The target is Immunity protein 50 from Micromonosporaceae.

Target sequence: MSGWVDLLSESHGIRAIYGEDLPALTSVDLHEFALHRDGPRATLRFDLPQFPKSPPKKWADQGFNVVQVQLTLVDVLHLAIVGWTTRAVLDINVERMGEVLSLRANNGPVDINIDARWLVLSHLSAYCRASAE

Starting nanobody (VHH), numbered sequentially along the chain: QVQLVESGGGLVQPGGSLRLSCAASRSLLGVVYTGWYRQAPGKERESVASHLTNKEPYYADSVKGRFTISRDNAKNTVYLQMNSLKPEDTAVYYCTTLDARTNEESWGQGTQVTVSS

This is the structural model for those sequences.
């Protein structure tokens, strides 16, 4: 569900874009997973499954059809990664468990598990992707 | 890059208090995460207190009720108030920030706190 937005320090930008129709993190297209030892921090960069129904005019004027976000987990306590692939379409679940957030990003062959203190939406942008397959 | 300078450390007796300051070289507007870490000799760096904007602060179990993290945006300074200090609190204390717009993490050089009779 869209509970991940409630875990952010600041959600105004994504709420302004999506209104009441906040995106779930099901079948997101994960492009990058980055680890920083200092912090420690982990960043996931991925495409959201839906484009907003009433997008910002600048996005519509440029023909953008995909929203991309970076989520950063701050103060990482535990990390496990099983599998990796060049096409990582994953379901992402984030839950608060006391003072710890637990993130799991998975499909059958890929399973990413991160425990951390905080979740930050560190980047939000849009671009144009061809829809043909 | 934001520069962070810690101050306020020193030698203090058990049960005493210190207030650590972390002065930032630029405005803390846009900084969503502030934290204090410590490292005792021969040990790993550990989180002591941290704060994400609009959330309740986190404190390590060993310091809950004794330490308080705060910030003063007008002075571009982050604080750690340390009360009821114990010898186990002896460490170099570091402050850190994360700016959400740049995804830039900054760390200070540290200030020594020594709790000894």
């Amino acid at each position: 569900m869209s509970g991940w937005v409630d875990l952010l320090s600041e959600s105004h930008g994504i709420r302004a874009i999506y209104g009441e129709d906040l995106p779930a993190l099901t079948s997101v297209d994960l492009h990058e997973f980055a680890l920083h030892r200092d912090g420690p921090r982990a960043t996931l960069r991925f495409d959201l499954p839906q484009f907003p129904k009433s997008p910002p005019k600048k996005w519509a004027d440029q023909g953008f059809n995909v929203v991309q976000v970076q989520l950063t987990l701050v103060d990482v306590l535990h990390l496990a990664i099983v599998g990796w692939t060049t096409r990582a379409v994953l379901d992402i679940n984030v839950e608060r468990m006391g003072e710890v957030l637990s993130l799991r990003a998975n499909n059958g062959p890929v399973d990413i598990n991160i425990d951390a203190r905080w979740l930050v939406l560190s980047h939000l942008s849009a671009y144009c992707r061809a829809s043909a397959e | 890059q934001v520069q962070l300078v810690e101050s306020g450390g020193g030698l203090v007796q058990p049960g005493g208090s210190l207030r650590l300051s972390c002065a930032a070289s630029r405005s803390l507007l846009g900084v969503v995460y502030t934290g204090w870490y410590r490292q005792a000799p021969g040990k790993e760096r550990e989180s002591v207190a941290s704060h994400l904007t609009n959330k309740e602060p986190y404190y390590a179990d060993s310091v809950k009720g004794r330490f308080t993290i705060s910030r003063d945006n007008a002075k571009n300074t982050v604080y750690l108030q340390m009360n009821s200090l114990k010898p186990e609190d002896t460490a170099v204390y570091y402050c850190t920030t994360l700016d959400a717009r740049t995804n830039e993490e900054s760390w200070g050089q540290g200030t020594q706190v020594t709790v000894s009779s």

All structures and binding effects described here are computed predictions, not measurements.

Step 1 makes the substitution E56T in the binder's CDR2, and computed binding stays about the same. Both glutamate and threonine only graze the target's W118, so this side chain seems to contribute little. The binder's K55 loses a hydrogen bond to the backbone of target D6 at no evident cost. The starting design remains the parent, the best design so far and the base for the next substitution.

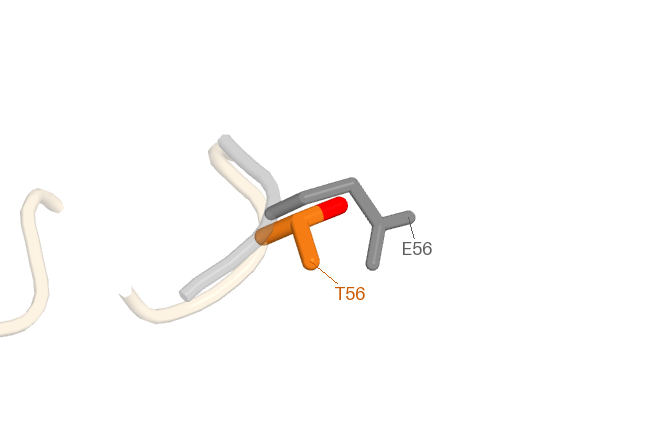
Close-up of E56T, with the old side chain gray and the new one orange; target residues, otherwise blue, are too distant to be drawn. The close-ups each come from a single predicted structure, whose polar contacts are dashed; the text counts only contacts that most of the models share.

Step 2 introduces E105M in CDR3, and the result is expected to be a stronger binder. The glutamate forms a salt bridge with target R41. Methionine gives that up, but still lies against R41 and also covers the target's loop residues D38 and G39. The binder's N103 gains hydrogen bonds to target R41 and T43, while its Y37 loses one to target D75. An uncharged side chain may suit this spot because the acidic D38 lies so near R41. This design becomes the parent.

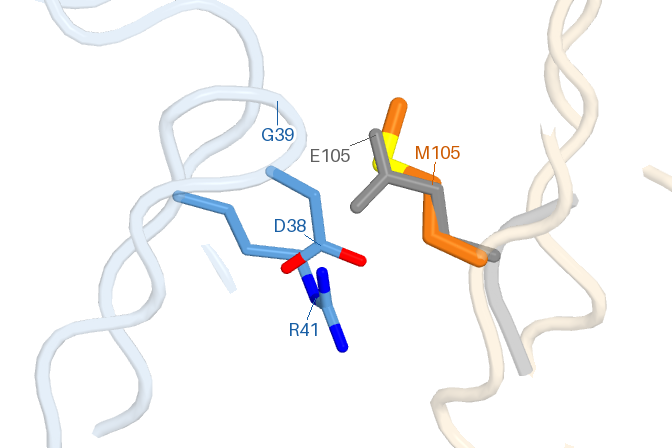
E105M beside target residues D38, G39 and R41.

In step 3, R101H in CDR3 scores level with the parent. Neither arginine nor histidine does more than brush target S122. Elsewhere, binder N103 gains a hydrogen bond to target T72 and binder L52 loses contact with target V120, with no clear net effect. R101 stays.

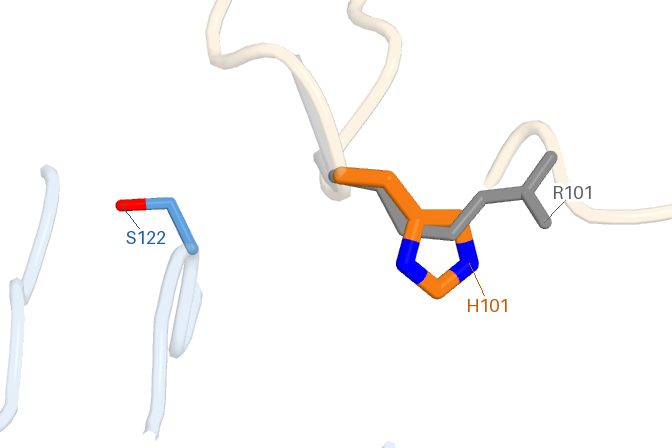
R101H with target residue S122.

Step 4 pairs Y33T in CDR1 with L52V in CDR2, and computed binding goes down sharply. In the parent, Y33 rests on target V74 and W118, and L52 on target S9, W118 and V120. The variant cannot be placed reliably on the target, so its contacts are unknown. Shortening both side chains probably uncovers this hydrophobic patch, though the loss cannot be assigned to either alone. Neither is kept.

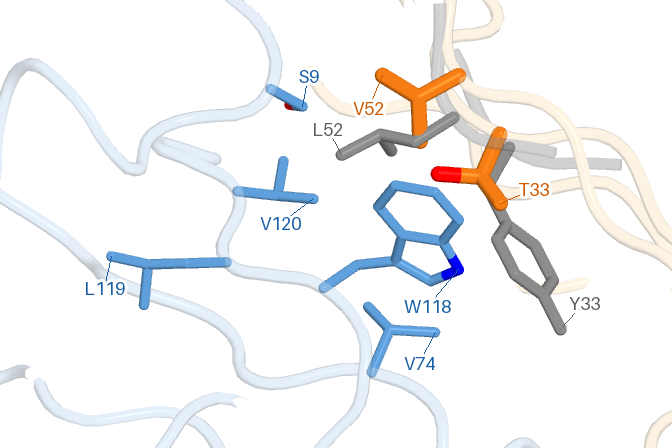
Y33T and L52V with target residues S9, V74, W118, L119 and V120.

Step 5 combines S50Y and E56H, both in CDR2, and is predicted to be very damaging. The parent's S50 hydrogen bonds to target W118, which its E56 scarcely reaches. No dependable model of the new complex emerges. A tyrosine ring may be too large for the space that serine occupies, but a contribution from H56 cannot be excluded. The parent is unchanged.

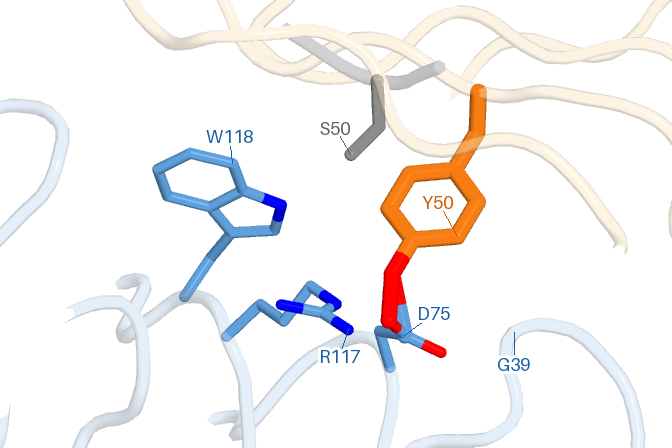
S50Y with target residues G39, D75, R117 and W118.

Step 6, N103M in CDR3, is predicted to be tolerated, with no real gain. Methionine exchanges the asparagine's side-chain hydrogen bonds to target R41 and T43 for packing against target T72, V120 and S122, and the backbone hydrogen bond to R41 persists. The binder's Y37 and W107 also gain hydrogen bonds to target D75 and D38, respectively. Gains and losses appear to cancel, and the substitution is not carried forward.

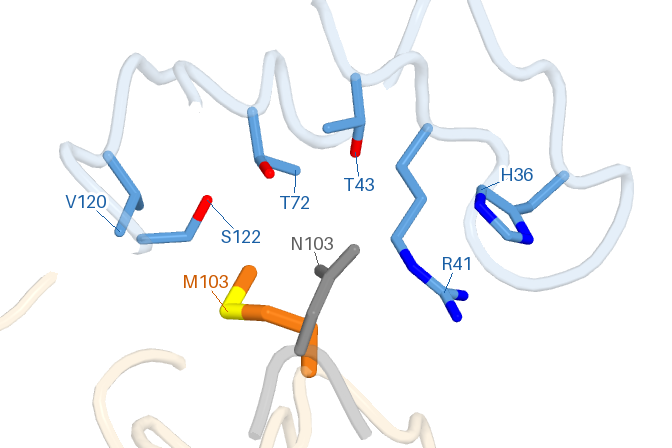
N103M among target residues including R41, T43, T72, V120 and S122.

With L98Y in CDR3, the step 7 design is predicted to bind more tightly. Leucine rests only on target R41, whereas tyrosine also extends across the strand residues T72, V74 and V120 and hydrogen bonds to T72. A broad ring with a polar tip plausibly suits this mix of valines and threonine. Around it, binder Y37 bonds to target D75, binder W107 bonds to target D38, and binder A100 meets target S122. The binder's L52 lets go of target V120, and its N103 of target T43. This design is the new parent.

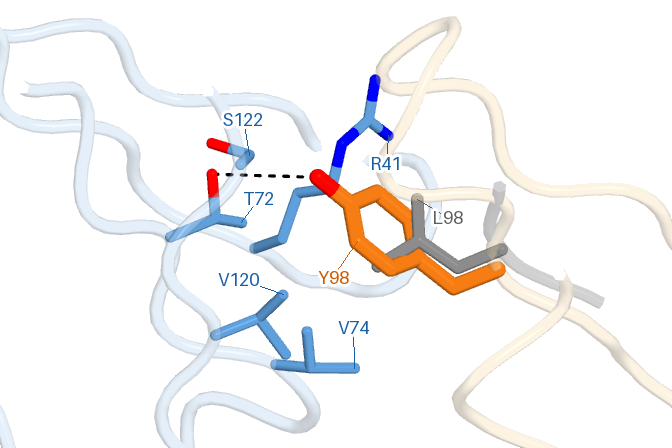
L98Y with target residues R41, T72, V74, V120 and S122.

Step 8 makes A100H and N103D together in CDR3, and computed binding goes up. Histidine keeps the alanine's contact with target S122 and also reaches target V120. Aspartate keeps the backbone hydrogen bond to target R41 and turns the side-chain hydrogen bond into a salt bridge, giving that arginine an acidic partner again. Binder V32 also settles against target S9. Either the added packing or the charge pairing could account for the gain, and both substitutions pass into the parent.

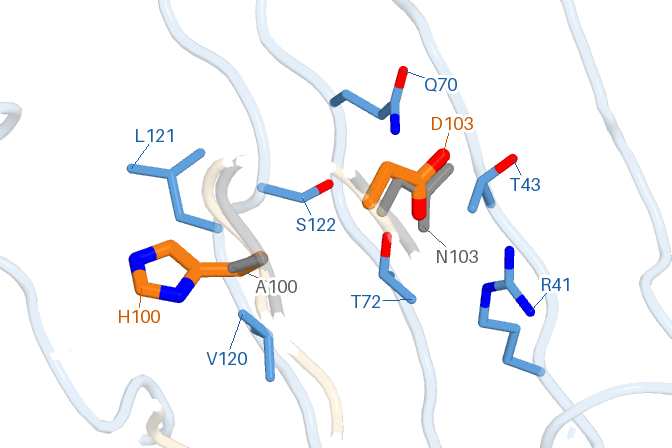
A100H and N103D with target residues including R41, T72, V120 and S122.

Step 9 tries V31I in CDR1, and predicted binding is essentially unchanged. Neither side chain makes a lasting contact with the target, so the extra carbon presumably has nothing to engage. The parent keeps V31.

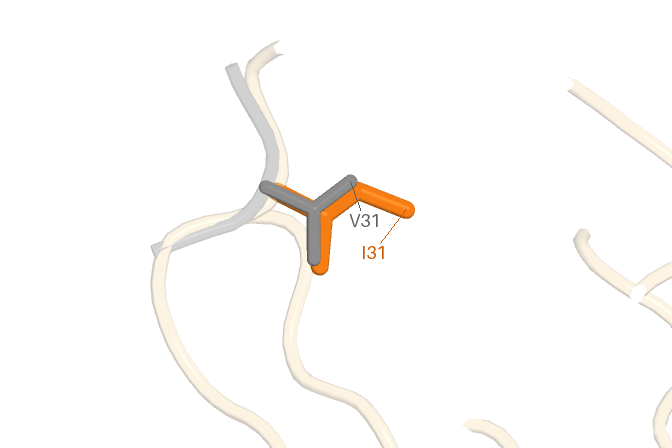
V31I, with no target residue near enough to be drawn.

Step 10 joins Y59K in CDR2 to M105H in CDR3, and the pair scores about the same as the parent. Position 59 only skirts target E99 with either residue. Histidine at 105 stays against target D38 and G39 but leaves R41, and binder W107 loses its hydrogen bond to D38. This suggests that covering the loop without a negative charge matters more at 105 than methionine itself. Neither substitution is adopted.

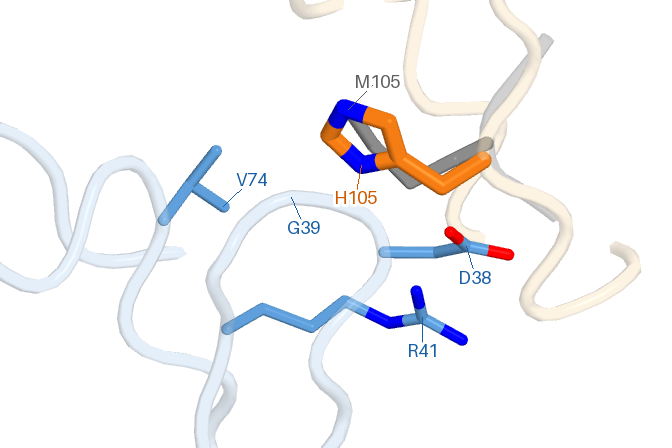
M105H with target residues D38, G39, R41 and V74.

In step 11, S50V in CDR2 gives a design expected to be a much weaker binder. In this parent the serine hydrogen bonds to target D75 and W118, while valine can only lean on W118. The binder's Y33 also loses its hydrogen bond to D75, and its V32 comes away from target S9 and V120, although its K55 gains contact with S9. Position 50 seems to need a small polar side chain, which would also fit the result with tyrosine in step 5. S50 stays.

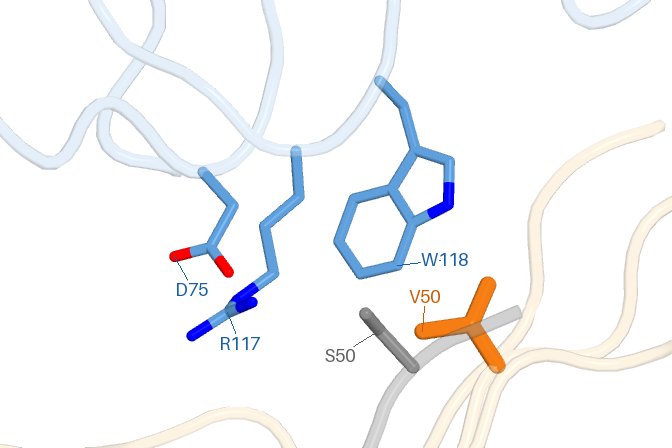
S50V with target residues D75, R117 and W118.

Step 12 restores the original CDR3 leucine through Y98L, and the design scores far below the parent. Tyrosine's packing against target R41, T72 and V74 and its hydrogen bond to T72 give way to glancing contact with R41 and V74. CDR1 loosens too, as V32 parts from target S9 and Y33 from target D75. In agreement with step 7, leucine appears too short to span this surface. Y98 is retained.

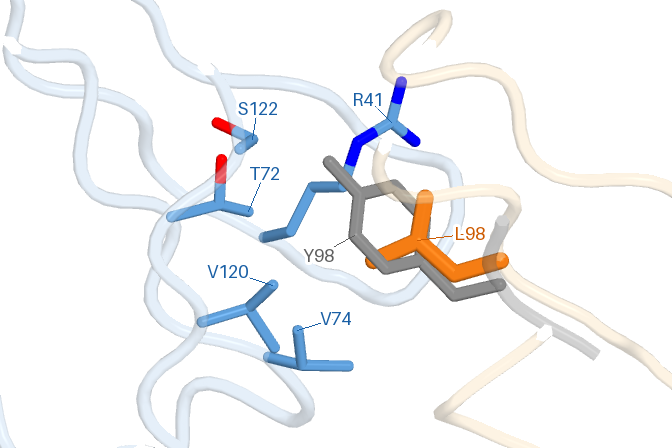
Y98L with target residues R41, T72, V74, V120 and S122.

Step 13 places T53P in CDR2 and is predicted to be severely damaging. Threonine and proline both have only marginal contact with target S9, so the direct contacts do not explain the drop. Proline restricts the backbone and removes its amide hydrogen, which could reshape the loop and disturb its neighbours. That would fit the losses in CDR1, where V32 leaves target S9 and Y33 no longer touches or bonds to target D75. The substitution is dropped.

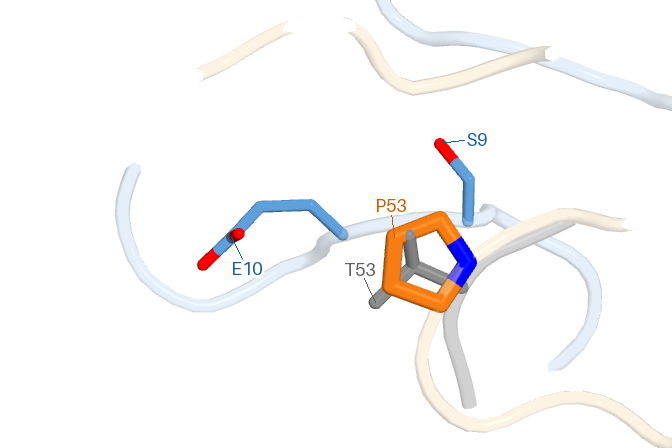
T53P with target residues S9 and E10.

After L52Y in CDR2, the step 14 design is predicted to bind far more weakly. Tyrosine keeps the leucine's contacts with target S9 and W118 and adds V120, and binder K55 gains contact with S9. However, binder V32 loses both S9 and V120, and binder Y33 loses its hydrogen bond to target D75. The ring probably wins its extra contact by crowding out CDR1. The parent keeps L52.

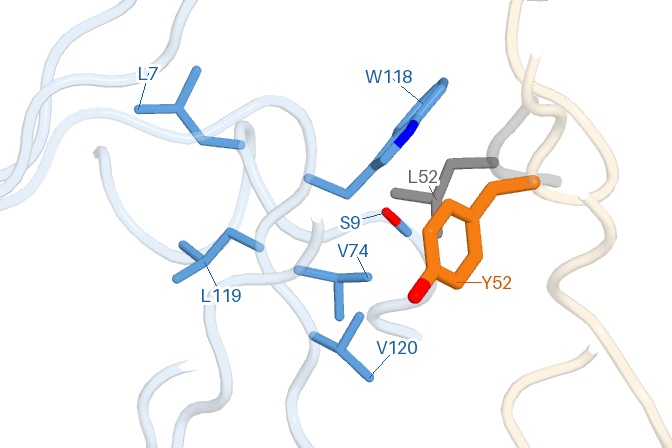
L52Y with target residues including S9, V74, W118 and V120.

Step 15 makes Y59F in CDR2, and computed binding holds about steady. With or without its hydroxyl, the ring hardly reaches target E99. Binder Y37 loses its hydrogen bond to the backbone of target G39 without a clear penalty. As in step 10, position 59 looks peripheral, and the parent stands.

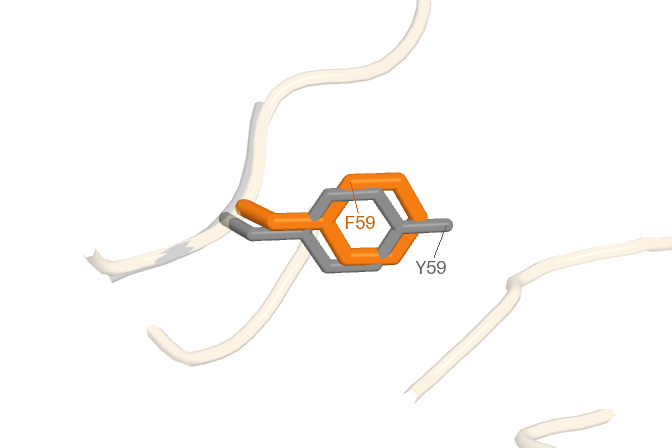
Y59F, with no target residue close enough to appear.

Step 16 couples V32L in CDR1 with Y58N in CDR2, and the result scores below the parent. Leucine at 32 touches target E10 instead of S9 and V120, trading a hydrophobic partner for a charged one. Asparagine at 58 keeps the hydrogen bond to target R117 and the contacts with R117 and W118, but replaces packing against target E99 with a hydrogen bond to its backbone. Binder D61 is also no longer close to the like charge of E99. Poorer packing at either substituted position may outweigh that relief, and neither change is kept.

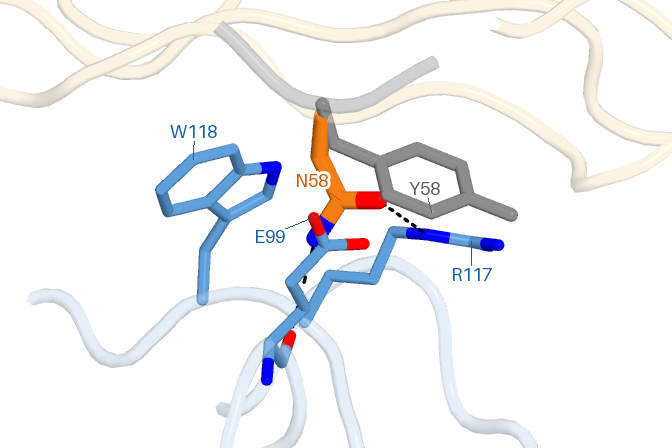
Y58N with target residues E99, R117 and W118.

Step 17 brings T53N and Y58D into CDR2, and computed binding goes down steeply. The parent's T53 is only just in contact with target S9, while its Y58 lies across target E99, R117 and W118 and hydrogen bonds to R117. The variant's placement is too uncertain to read contacts from. Aspartate would remove the ring and put a negative charge near E99, but position 53 is itself sensitive to proline, so either substitution may be responsible. Both are set aside.

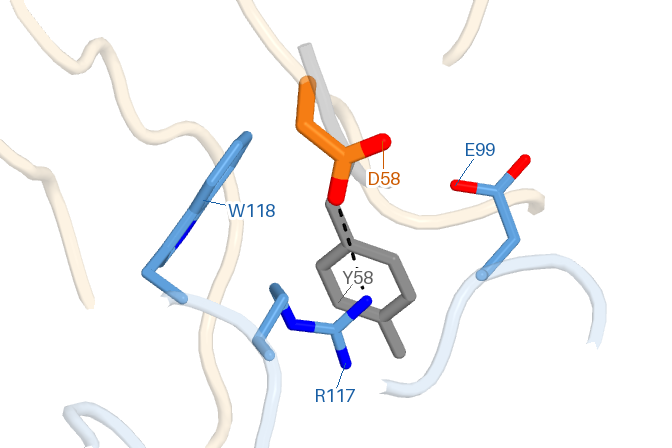
Y58D with target residues E99, R117 and W118.

The best design overall is the one from step 8, carrying L98Y, A100H, N103D and E105M, all in CDR3. It is predicted to bind far more tightly than the starting nanobody, and its interface is modelled with confidence.

Final sequence: QVQLVESGGGLVQPGGSLRLSCAASRSLLGVVYTGWYRQAPGKERESVASHLTNKEPYYADSVKGRFTISRDNAKNTVYLQMNSLKPEDTAVYYCTTYDHRTDEMSWGQGTQVTVSS

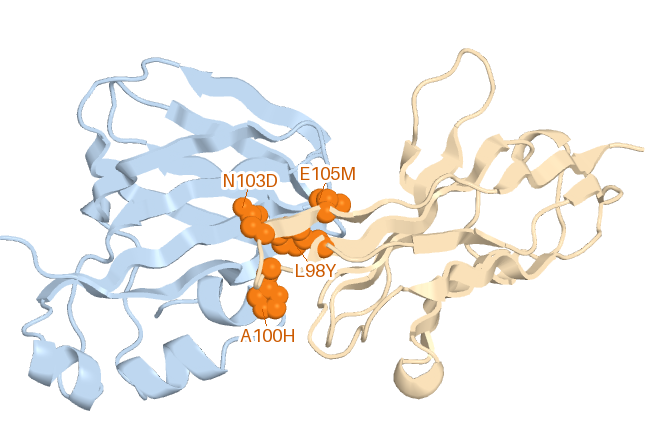
The whole final complex, with the target pale blue, the binder pale orange and the side chains that differ from the start as orange spheres.

The predictions favor a binder that covers the target's strand surface at V74, W118 and V120 while supplying polar partners for T72, D75 and R41. In CDR3, the clearest preference is tyrosine at 98, whose ring spans target R41, T72 and V74. Position 105 does better with methionine than glutamate against target D38 and G39, and appears to accept histidine. Histidine at 100 and aspartate at 103 are favored as a pair, the former lying on target V120 and S122 and the latter pairing with the charge of R41.

Around target W118, the predictions favor what the nanobody already has: a small hydrogen-bonding serine at 50 and a medium-sized hydrophobic leucine at 52. The binder's V32, Y33 and Y58 also look worth keeping, though the evidence comes from paired substitutions. Its Y37, N54, K55, K64 and W107 add modelled polar contacts that no substitution tests, while positions 31, 56, 59 and 101 each accept a replacement without predicted gain.

The changes to avoid are valine or, probably, anything bulky at 50, tyrosine at 52, proline at 53, leucine at 98, and shortening 33 and 52 together. Wherever a large predicted loss leaves a readable interface, binder V32 has left target S9 and binder Y33 has lost its hydrogen bond to target D75, so a new contact is unlikely to pay if it displaces CDR1.